# Side-chain recognition in a minibinder against endoribonuclease L-PSP

The starting design is a helical minibinder of 71 residues, modelled with its first and third helices lying against endoribonuclease L-PSP from Leptospirillum. All structures and outcomes here are computed, and none has been confirmed by experiment.

Target sequence: MNSDHQGAGFPKPVGPYSIFREAEGWIFLSGQIGLDPSTGKIVEGGVEAETRRILSNMEGIFLQAGIGWENCLKMTIYLVDMQDFEKVNEVYGRTLREPFPARSTVGVSALPKGARIEMEAIARKPAP

Starting binder sequence: RPMTFLEQFRALFLEIIRHIQTGKGTVAQVRRLQRIARRLYKEADPLAASLIIVAQRQLRKLGRQARRRAQ

This is the structural model for those sequences.
């Protein structure tokens, strides 16, 4: 009953999209930025804090979908400043374990709410 | 050496996911995980606490499923 004060482990959608969709065992996550689920604002602390928050938000989404990091097959990382790559990699590597998803990292001119980083994922449930 | 909070937190999630995916968690196994989740919640910062709440919801579902299988 007290869970609403601490959020659902990830932000609710702020527009016309689903947090994730599932079909035939495939799971597609919407892009995540470093939002605190309780405030709806980008966390302070720069790209490292944003990365940590994104990965935590994704972990909550994964748990709700009944999967873990080893079920994530593809990760795409969007960065406003590619000089942040090594900082992001350090946080990412501490969070994920082998086998790592296939990954792309690309630079973009801007992200929603002034975020420095956004991540999206494609995952698959194991066969029954 | 004893497991850190982070290690225990990660292990909790891995076990929950394993039971979700296999469908073979026993009542005793789920109850043990529920005790772990309650303990970790007391020590959690706000970020971890949010995730533990999601874990607790999944454990309630797993508990119902395990009890049904035990009949």
């Amino acid at each position: 009953m007290n869970s609403d004060h601490q959020g659902a482990g990830f932000p609710k959608p702020v527009g016309p999209y689903s947090i994730f969709r599932e079909a035939e065992g495939w799971i597609f996550l919407s892009g995540q930025i470093g939002l605190d689920p309780s405030t709806g604002k980008i966390v302070e602390g720069g790209v490292e804090a944003e990365t940590r928050r994104i990965l935590s938000n994704m972990e909550g989404i994964f748990l709700q979908a009944g999967i873990g990091w080893e079920n994530c097959l593809k990760m795409t990382i969007y960065l406003v400043d590619m000089q942040d790559f090594e900082k992001v990699n350090e946080v990412y590597g501490r969070t994920l374990r082998e086998p790592f998803p296939a990954r792309s990292t690309v630079g973009v001119s801007a992200l929603p709410k002034g975020a420095r980083i956004e991540m999206e994922a494609i995952a698959r449930k194991p066969a029954p | 050496r004893p497991m850190t909070f982070l290690e225990q937190f990660r292990a909790l999630f891995l076990e929950i996911i394993r039971h979700i995916q296999t469908g073979k968690g026993t009542v005793a196994q789920v109850r043990r995980l529920q005790r772990i989740a309650r303990r970790l919640y007391k020590e959690a910062d706000p970020l971890a606490a949010s995730l533990i709440i999601v874990a607790q919801r999944q454990l309630r579902k797993l508990g119902r499923q395990a009890r049904r299988r035990a009949q």

On binder helix 1, F13 and I17 rest against target L63, while R10 and Q21 form hydrogen bonds to the target backbone. On binder helix 3, L47 and L51 lie against the target helix around S56, and V54 and Q58 also reach target L63. All substitutions are in the binder, and each variant is made from the best design so far.

## 1. Q58K

Lysine replaces binder Q58, which rests against target L63. The binder with Q58K is predicted to underperform the starting design by a wide margin. It has no reliable placement on the target, perhaps because lysine's ammonium group is a poor stand-in for glutamine's flat, hydrogen-bonding amide.

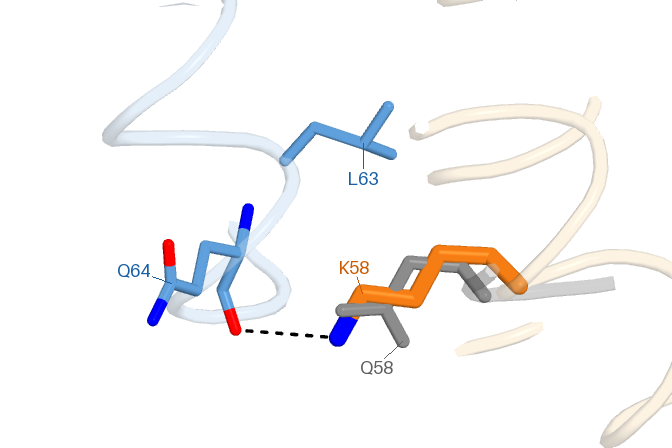
Q58K beside target L63 and Q64, with the old side chain gray, the new one orange and target residues blue. Only one of the repeated predictions is pictured each time, with dashes for its possible hydrogen bonds; a bond that most other predictions lack is treated as absent in the text.

## 2. I16L

Binder I16, on helix 1, only grazes target L63 and is changed to its isomer leucine. The substitution leaves the predicted stability of the complex about the same, and is not kept. L16 makes fuller contact with target L63, but binder F13 loses its packing on target E59, and binder L47 on target S56. The gain and losses may cancel.

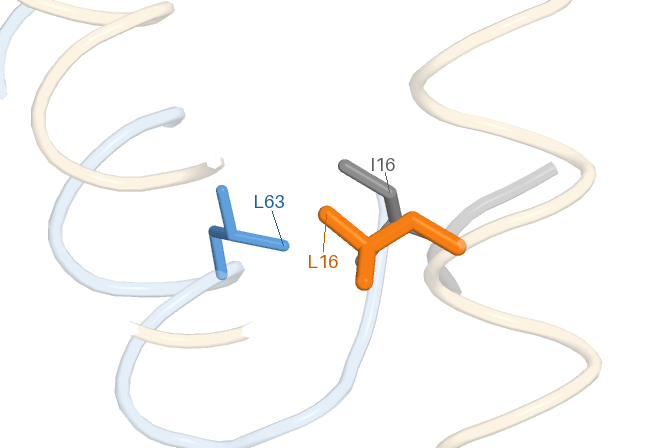
I16L beside target L63.

## 3. F13V and Q21L

Valine replaces binder F13, which touches target E59 and L63. Leucine replaces binder Q21, which hydrogen-bonds to the target's G66 backbone and N71 and touches its P126. One would expect this variant to bind far more weakly than the starting design. Its position is uncertain. Leucine cannot supply glutamine's side-chain hydrogen bonds, and valine may be too short, but their effects cannot be separated.

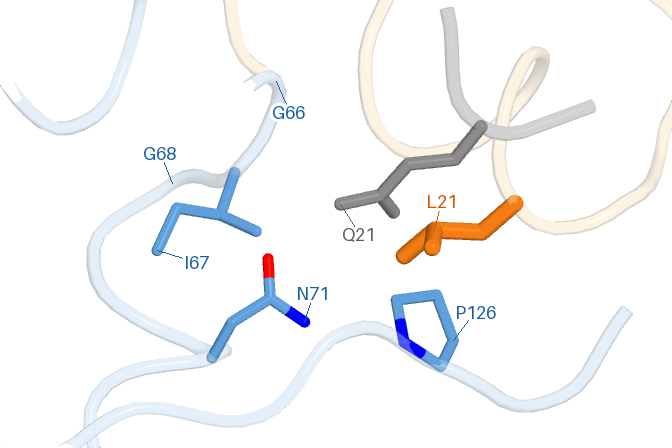
Q21L overlaid on the earlier pose, with target G66, I67, G68, N71 and P126.

## 4. Q58W

Binder Q58, next to target L63, becomes tryptophan. According to the prediction, this variant binds far worse than the starting design. No dependable complex emerges, and a plausible reason is that the rigid indole is too bulky to sit beside the target helix.

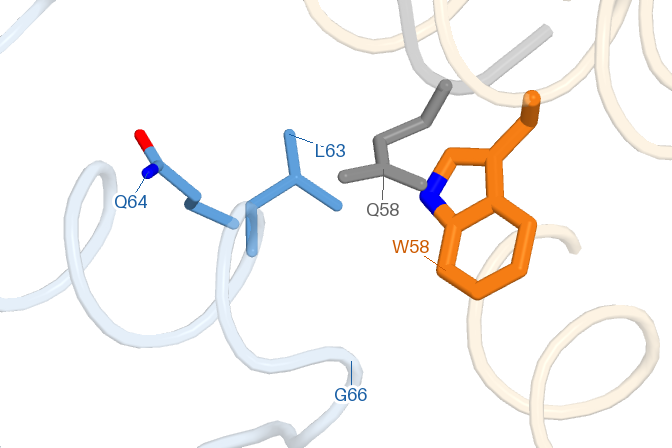
Q58W overlaid on the earlier pose, with target L63, Q64 and G66.

## 5. I16Q and Q58E

Binder I16, which brushes target L63, becomes glutamine, and binder Q58, which leans on the same leucine, becomes glutamate. This binder is predicted to fall far short of the starting design. Its contacts cannot be assigned with confidence. Both substitutions raise polarity around a hydrophobic target residue, and either could be responsible.

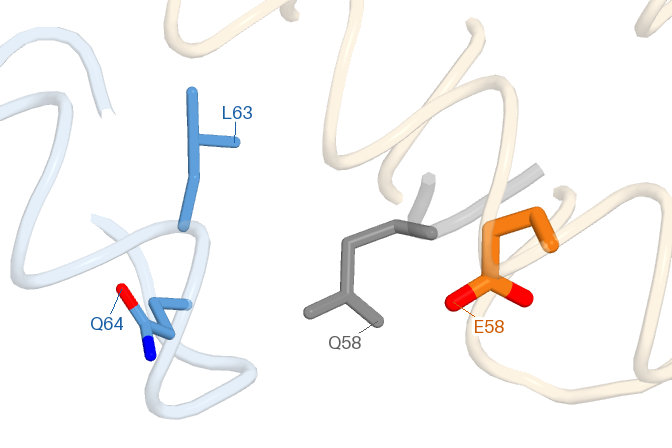
Q58E beside target L63 and Q64.

## 6. R10Q and V54F

Glutamine replaces binder R10, which hydrogen-bonds to the backbone of target R94 and lies against target R97 despite their like charges. Phenylalanine replaces binder V54, which touches target A8 and L63. The computed outcome is a greatly destabilized complex, with no trustworthy binding geometry. Lost reach at position 10, crowding at position 54 or both could explain it.

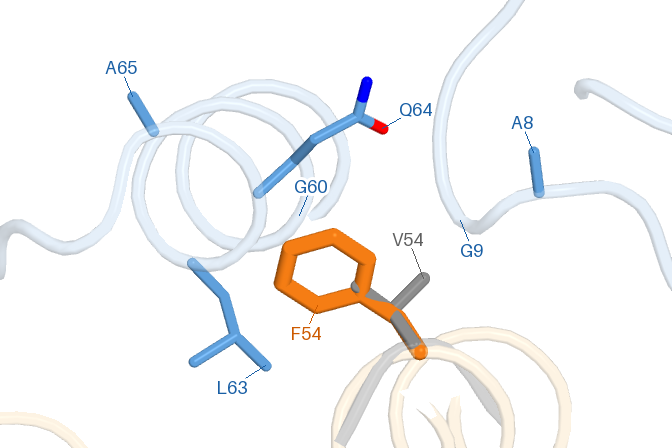
V54F overlaid on the earlier pose, with target A8, G9, G60, L63, Q64 and A65.

## 7. I16F and A49Y

Phenylalanine replaces binder I16, at the edge of target L63, and tyrosine replaces binder A49, a helix 3 residue with no consistent target contact. Much weaker binding than the starting design's is expected. The binder finds no convincing position. Either ring might disturb the interface or the packing of the binder's own helices.

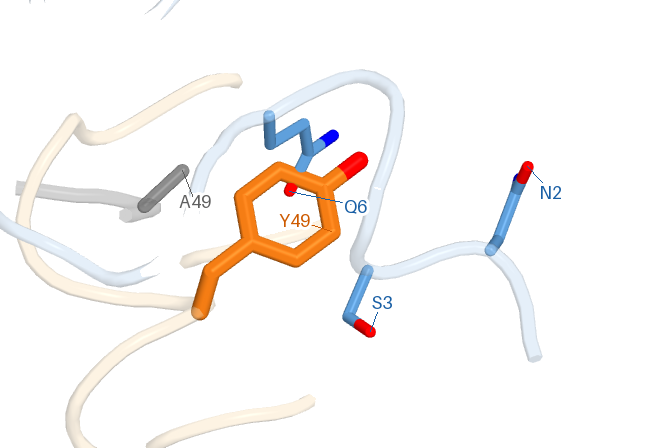
A49Y overlaid on the earlier pose, with target N2, S3 and Q6.

## 8. F13L and I16L

Leucines replace binder F13, which lies on target E59 and L63, and binder I16, which skims target L63. The prediction has this variant binding far better than the starting design, and both substitutions are carried forward.

L13 touches the same target residues only lightly, while L16 settles against target L63. Binder R10 gains a salt bridge with target E59, and binder S50 and V54 reach target G9 and F10, respectively, although binder L51 loses target S56. Since I16L alone changes little, the gain appears to need F13L, by itself or in cooperation. Removing the ring may let both helices seat more favorably.

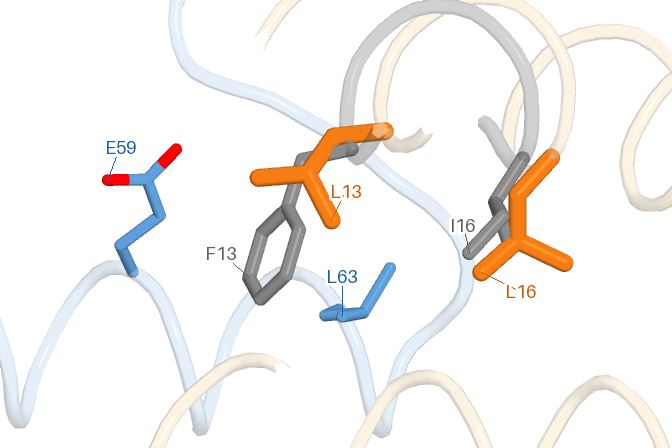
F13L and I16L beside target E59 and L63.

## 9. R57V

Valine replaces binder R57, a helix 3 residue in light contact with target G7, A8 and Q64. The binder with R57V is predicted to underperform the best design so far by a large margin. No reliable arrangement results. The slight earlier contacts do not readily explain this, though valine lacks arginine's reach, hydrogen-bond donors and preference for helices.

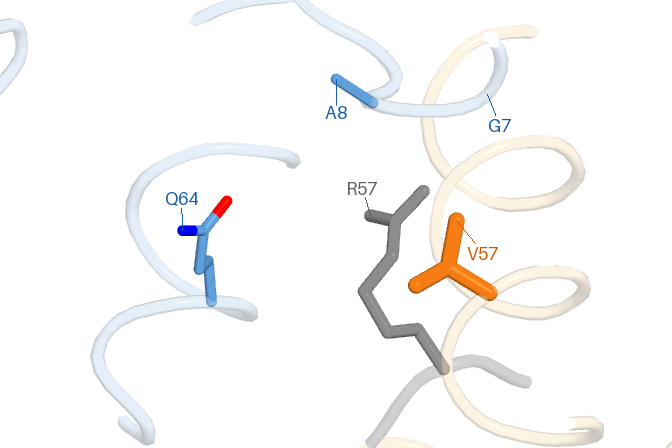
R57V beside target G7, A8 and Q64.

## 10. I20V and L47I

Binder I20, against target G66, becomes valine, and binder L47, against target R53 and S56, becomes isoleucine. Together they destabilize the modelled complex relative to the best design so far. V20 keeps its contact, but I47 only grazes its partners, and binder L13 takes over from L16 in packing against target L63. Looser contact at position 47 is a possible cause, although neither substitution is tested alone.

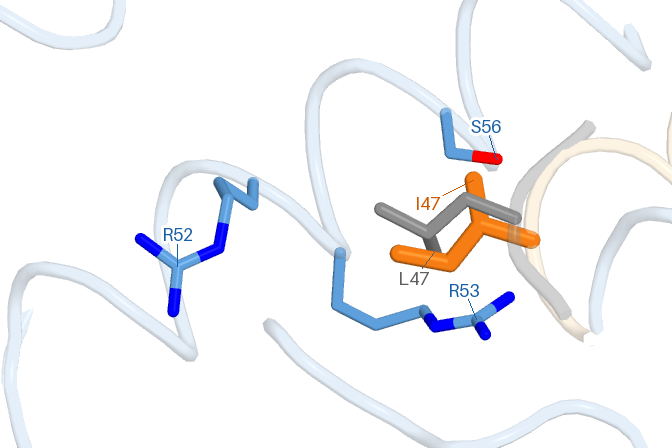
L47I beside target R52, R53 and S56.

## 11. I17L

Leucine replaces binder I17, which sits against target L63 and I67. One would expect this variant to bind more tightly than the best design so far, and I17L is kept.

L17 retains both partners. On helix 3, binder L47 gains target R52, binder S50 hydrogen-bonds to target R53, and binder V54 gains target G9, while binder Q58 loses a hydrogen bond to the backbone of target Q64. Moving the side chain's branch outward by one carbon may adjust how the whole binder sits.

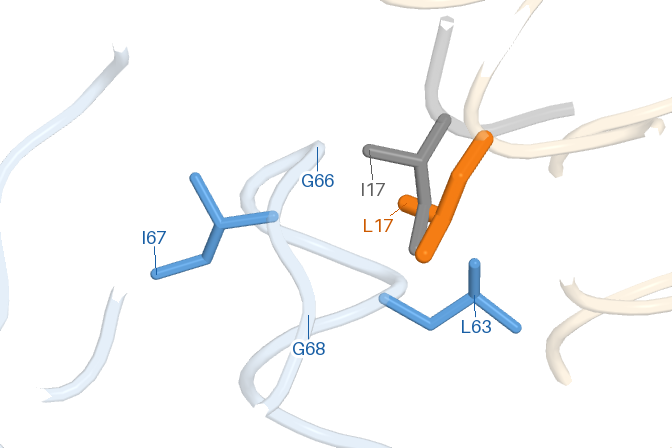
I17L beside target L63, G66, I67 and G68.

## 12. L51I

Binder L51, in contact with target E59, becomes isoleucine. According to the prediction, this variant binds far worse than the best design so far. With its placement unresolved, contacts offer no explanation. The two residues are isomers, so shape is a likelier cause than hydrophobicity.

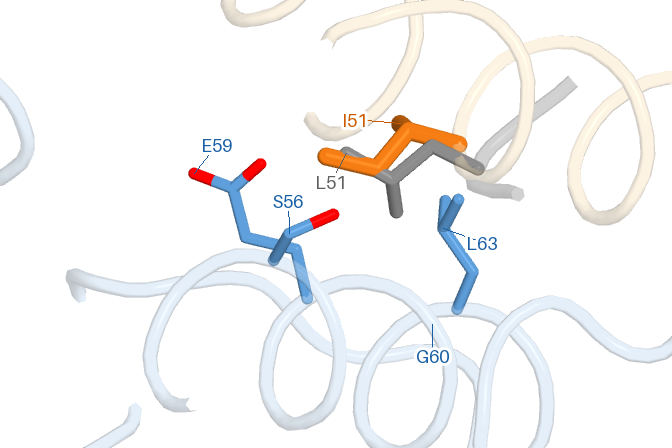
L51I beside target S56, E59, G60 and L63.

## 13. S50L

Leucine replaces binder S50, which touches target G9 and hydrogen-bonds to target R53. This binder is computed to fall well behind the best design so far, and it has no secure position. Leucine removes the hydroxyl and probably adds more bulk than the space beside the target loop allows.

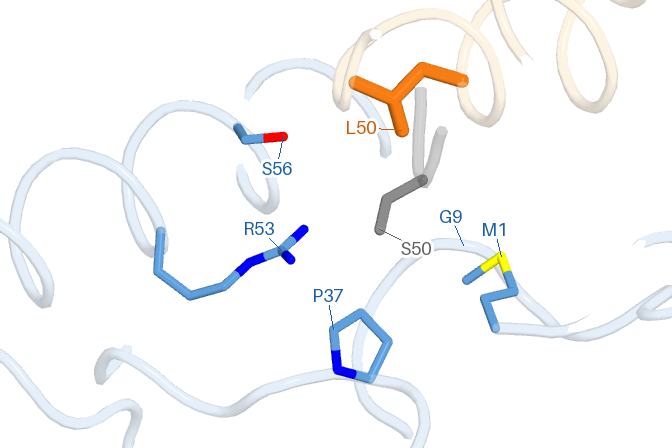
S50L overlaid on the earlier pose, with target M1, G9, P37, R53 and S56.

## 14. L47E and Q58R

Glutamate replaces binder L47, which lies against target R52, R53 and S56. Arginine replaces binder Q58, which touches target L63 and Q64 and hydrogen-bonds to the former's backbone. The pair leaves the predicted stability essentially unchanged from the best design so far, and is not kept.

E47 preserves the packing and a hydrogen bond from its own backbone to target S56. R58 bonds to the backbone of both target L63 and Q64, while binder R57 loses its bond to the backbone of target G7. Glutamate may suit the neighboring target arginines, and arginine's flat donor group may mimic glutamine better than lysine does. Opposing effects could also be cancelling.

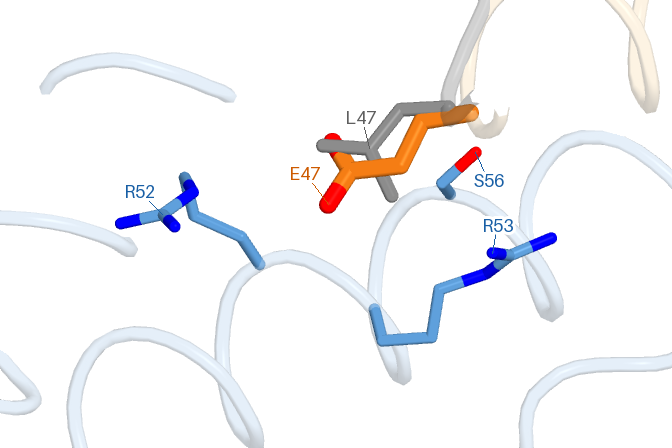
L47E beside target R52, R53 and S56.

## 15. S50R and R60L

Arginine replaces binder S50, the partner of target G9 and R53, and leucine replaces binder R60, a helix 3 residue without a lasting target contact. Compared with the best design so far, this variant is expected to bind far more weakly. No credible complex forms in the prediction. A large cation near target R53 could bring both crowding and repulsion, but R60L may also contribute.

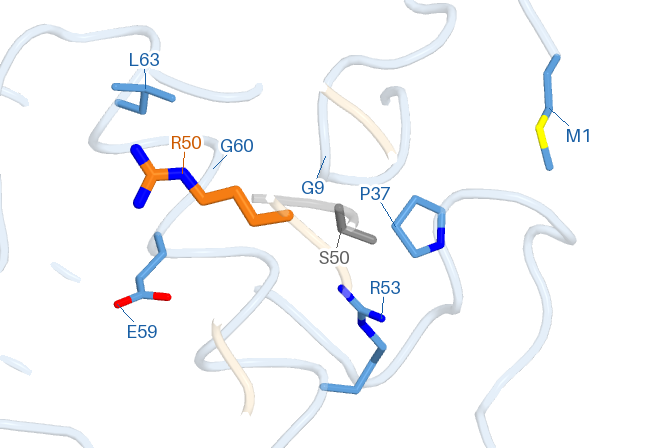
S50R with target M1, G9, P37, R53, E59, G60 and L63.

## 16. L51V

Binder L51, resting on target E59, is shortened to valine. The prediction has this variant binding better than the best design so far, and L51V is carried forward.

V51 touches both target S56 and E59, and binder L13 now packs against target E59 too. The salt bridge from binder R10 to that glutamate is lost, as is the packing of binder I20 on target G66. Valine and isoleucine both branch at the β-carbon, so branching alone cannot explain L51I. More likely, valine fits where isoleucine's extra carbon does not.

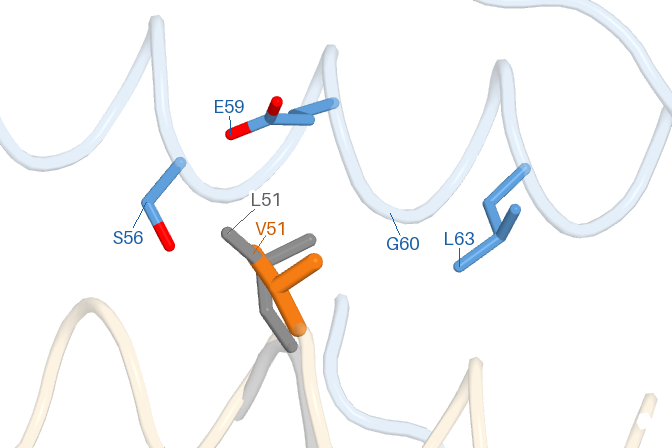
L51V beside target S56, E59, G60 and L63.

## 17. L13P

Proline replaces binder L13, which lies against target E59. The binder with L13P is predicted to underperform the best design so far. P13 only brushes target E59 and L63, although binder I20 and Q58 regain packing on target G66 and Q64, respectively. Proline lacks a backbone NH and probably strains helix 1, besides offering less contact surface.

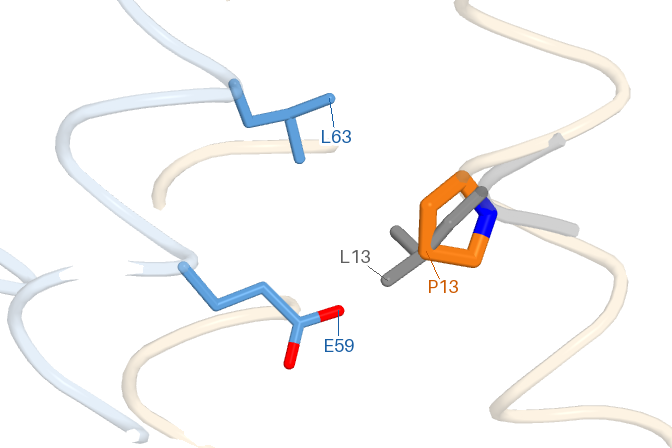
L13P beside target E59 and L63.

## What the target asks of a binder

The best design overall is variant 16, which carries F13L, I16L, I17L and L51V. It is predicted to bind far better than the starting design, with a confidently modelled interface.

Final binder sequence: RPMTFLEQFRALLLELLRHIQTGKGTVAQVRRLQRIARRLYKEADPLAASVIIVAQRQLRKLGRQARRRAQ

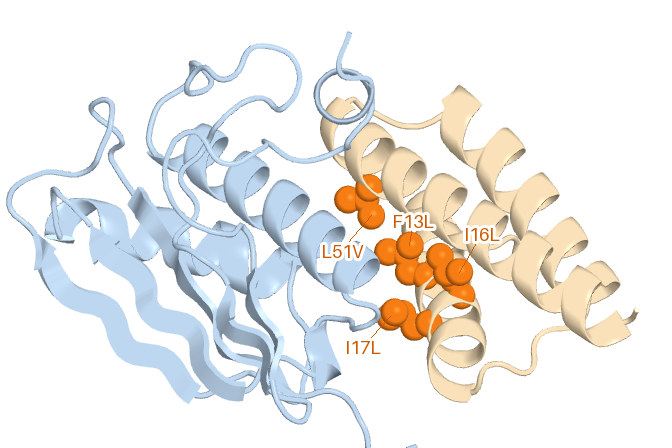
The final complex, with the target pale blue, the binder pale orange and the side chains changed by F13L, I16L, I17L and L51V as orange spheres.

The predictions favor closely fitted aliphatic side chains around target L63. On binder helix 1, leucines at 13, 16 and 17 together cover target E59, L63, G66 and I67. On helix 3, compact valines suit the site, with binder V51 against target S56 and E59, and binder V54 between the target's loop at G9 and F10 and its helix at G60, L63 and Q64.

Around this core, the predictions favor keeping hydrogen-bonding residues. Binder R10, Q21, R57 and Q58 all reach the target backbone, and the small binder S50 bonds to target R53. Binder position 47 takes leucine, or glutamate when paired with arginine at 58.

In the binder, the predictions argue against bulk at 50, isoleucine at 51, valine at 57, lysine or tryptophan at 58, and proline at 13. Aromatic rings at 16, 49 and 54 and the loss of R10 or Q21 also look unfavorable, though that evidence comes only from paired substitutions.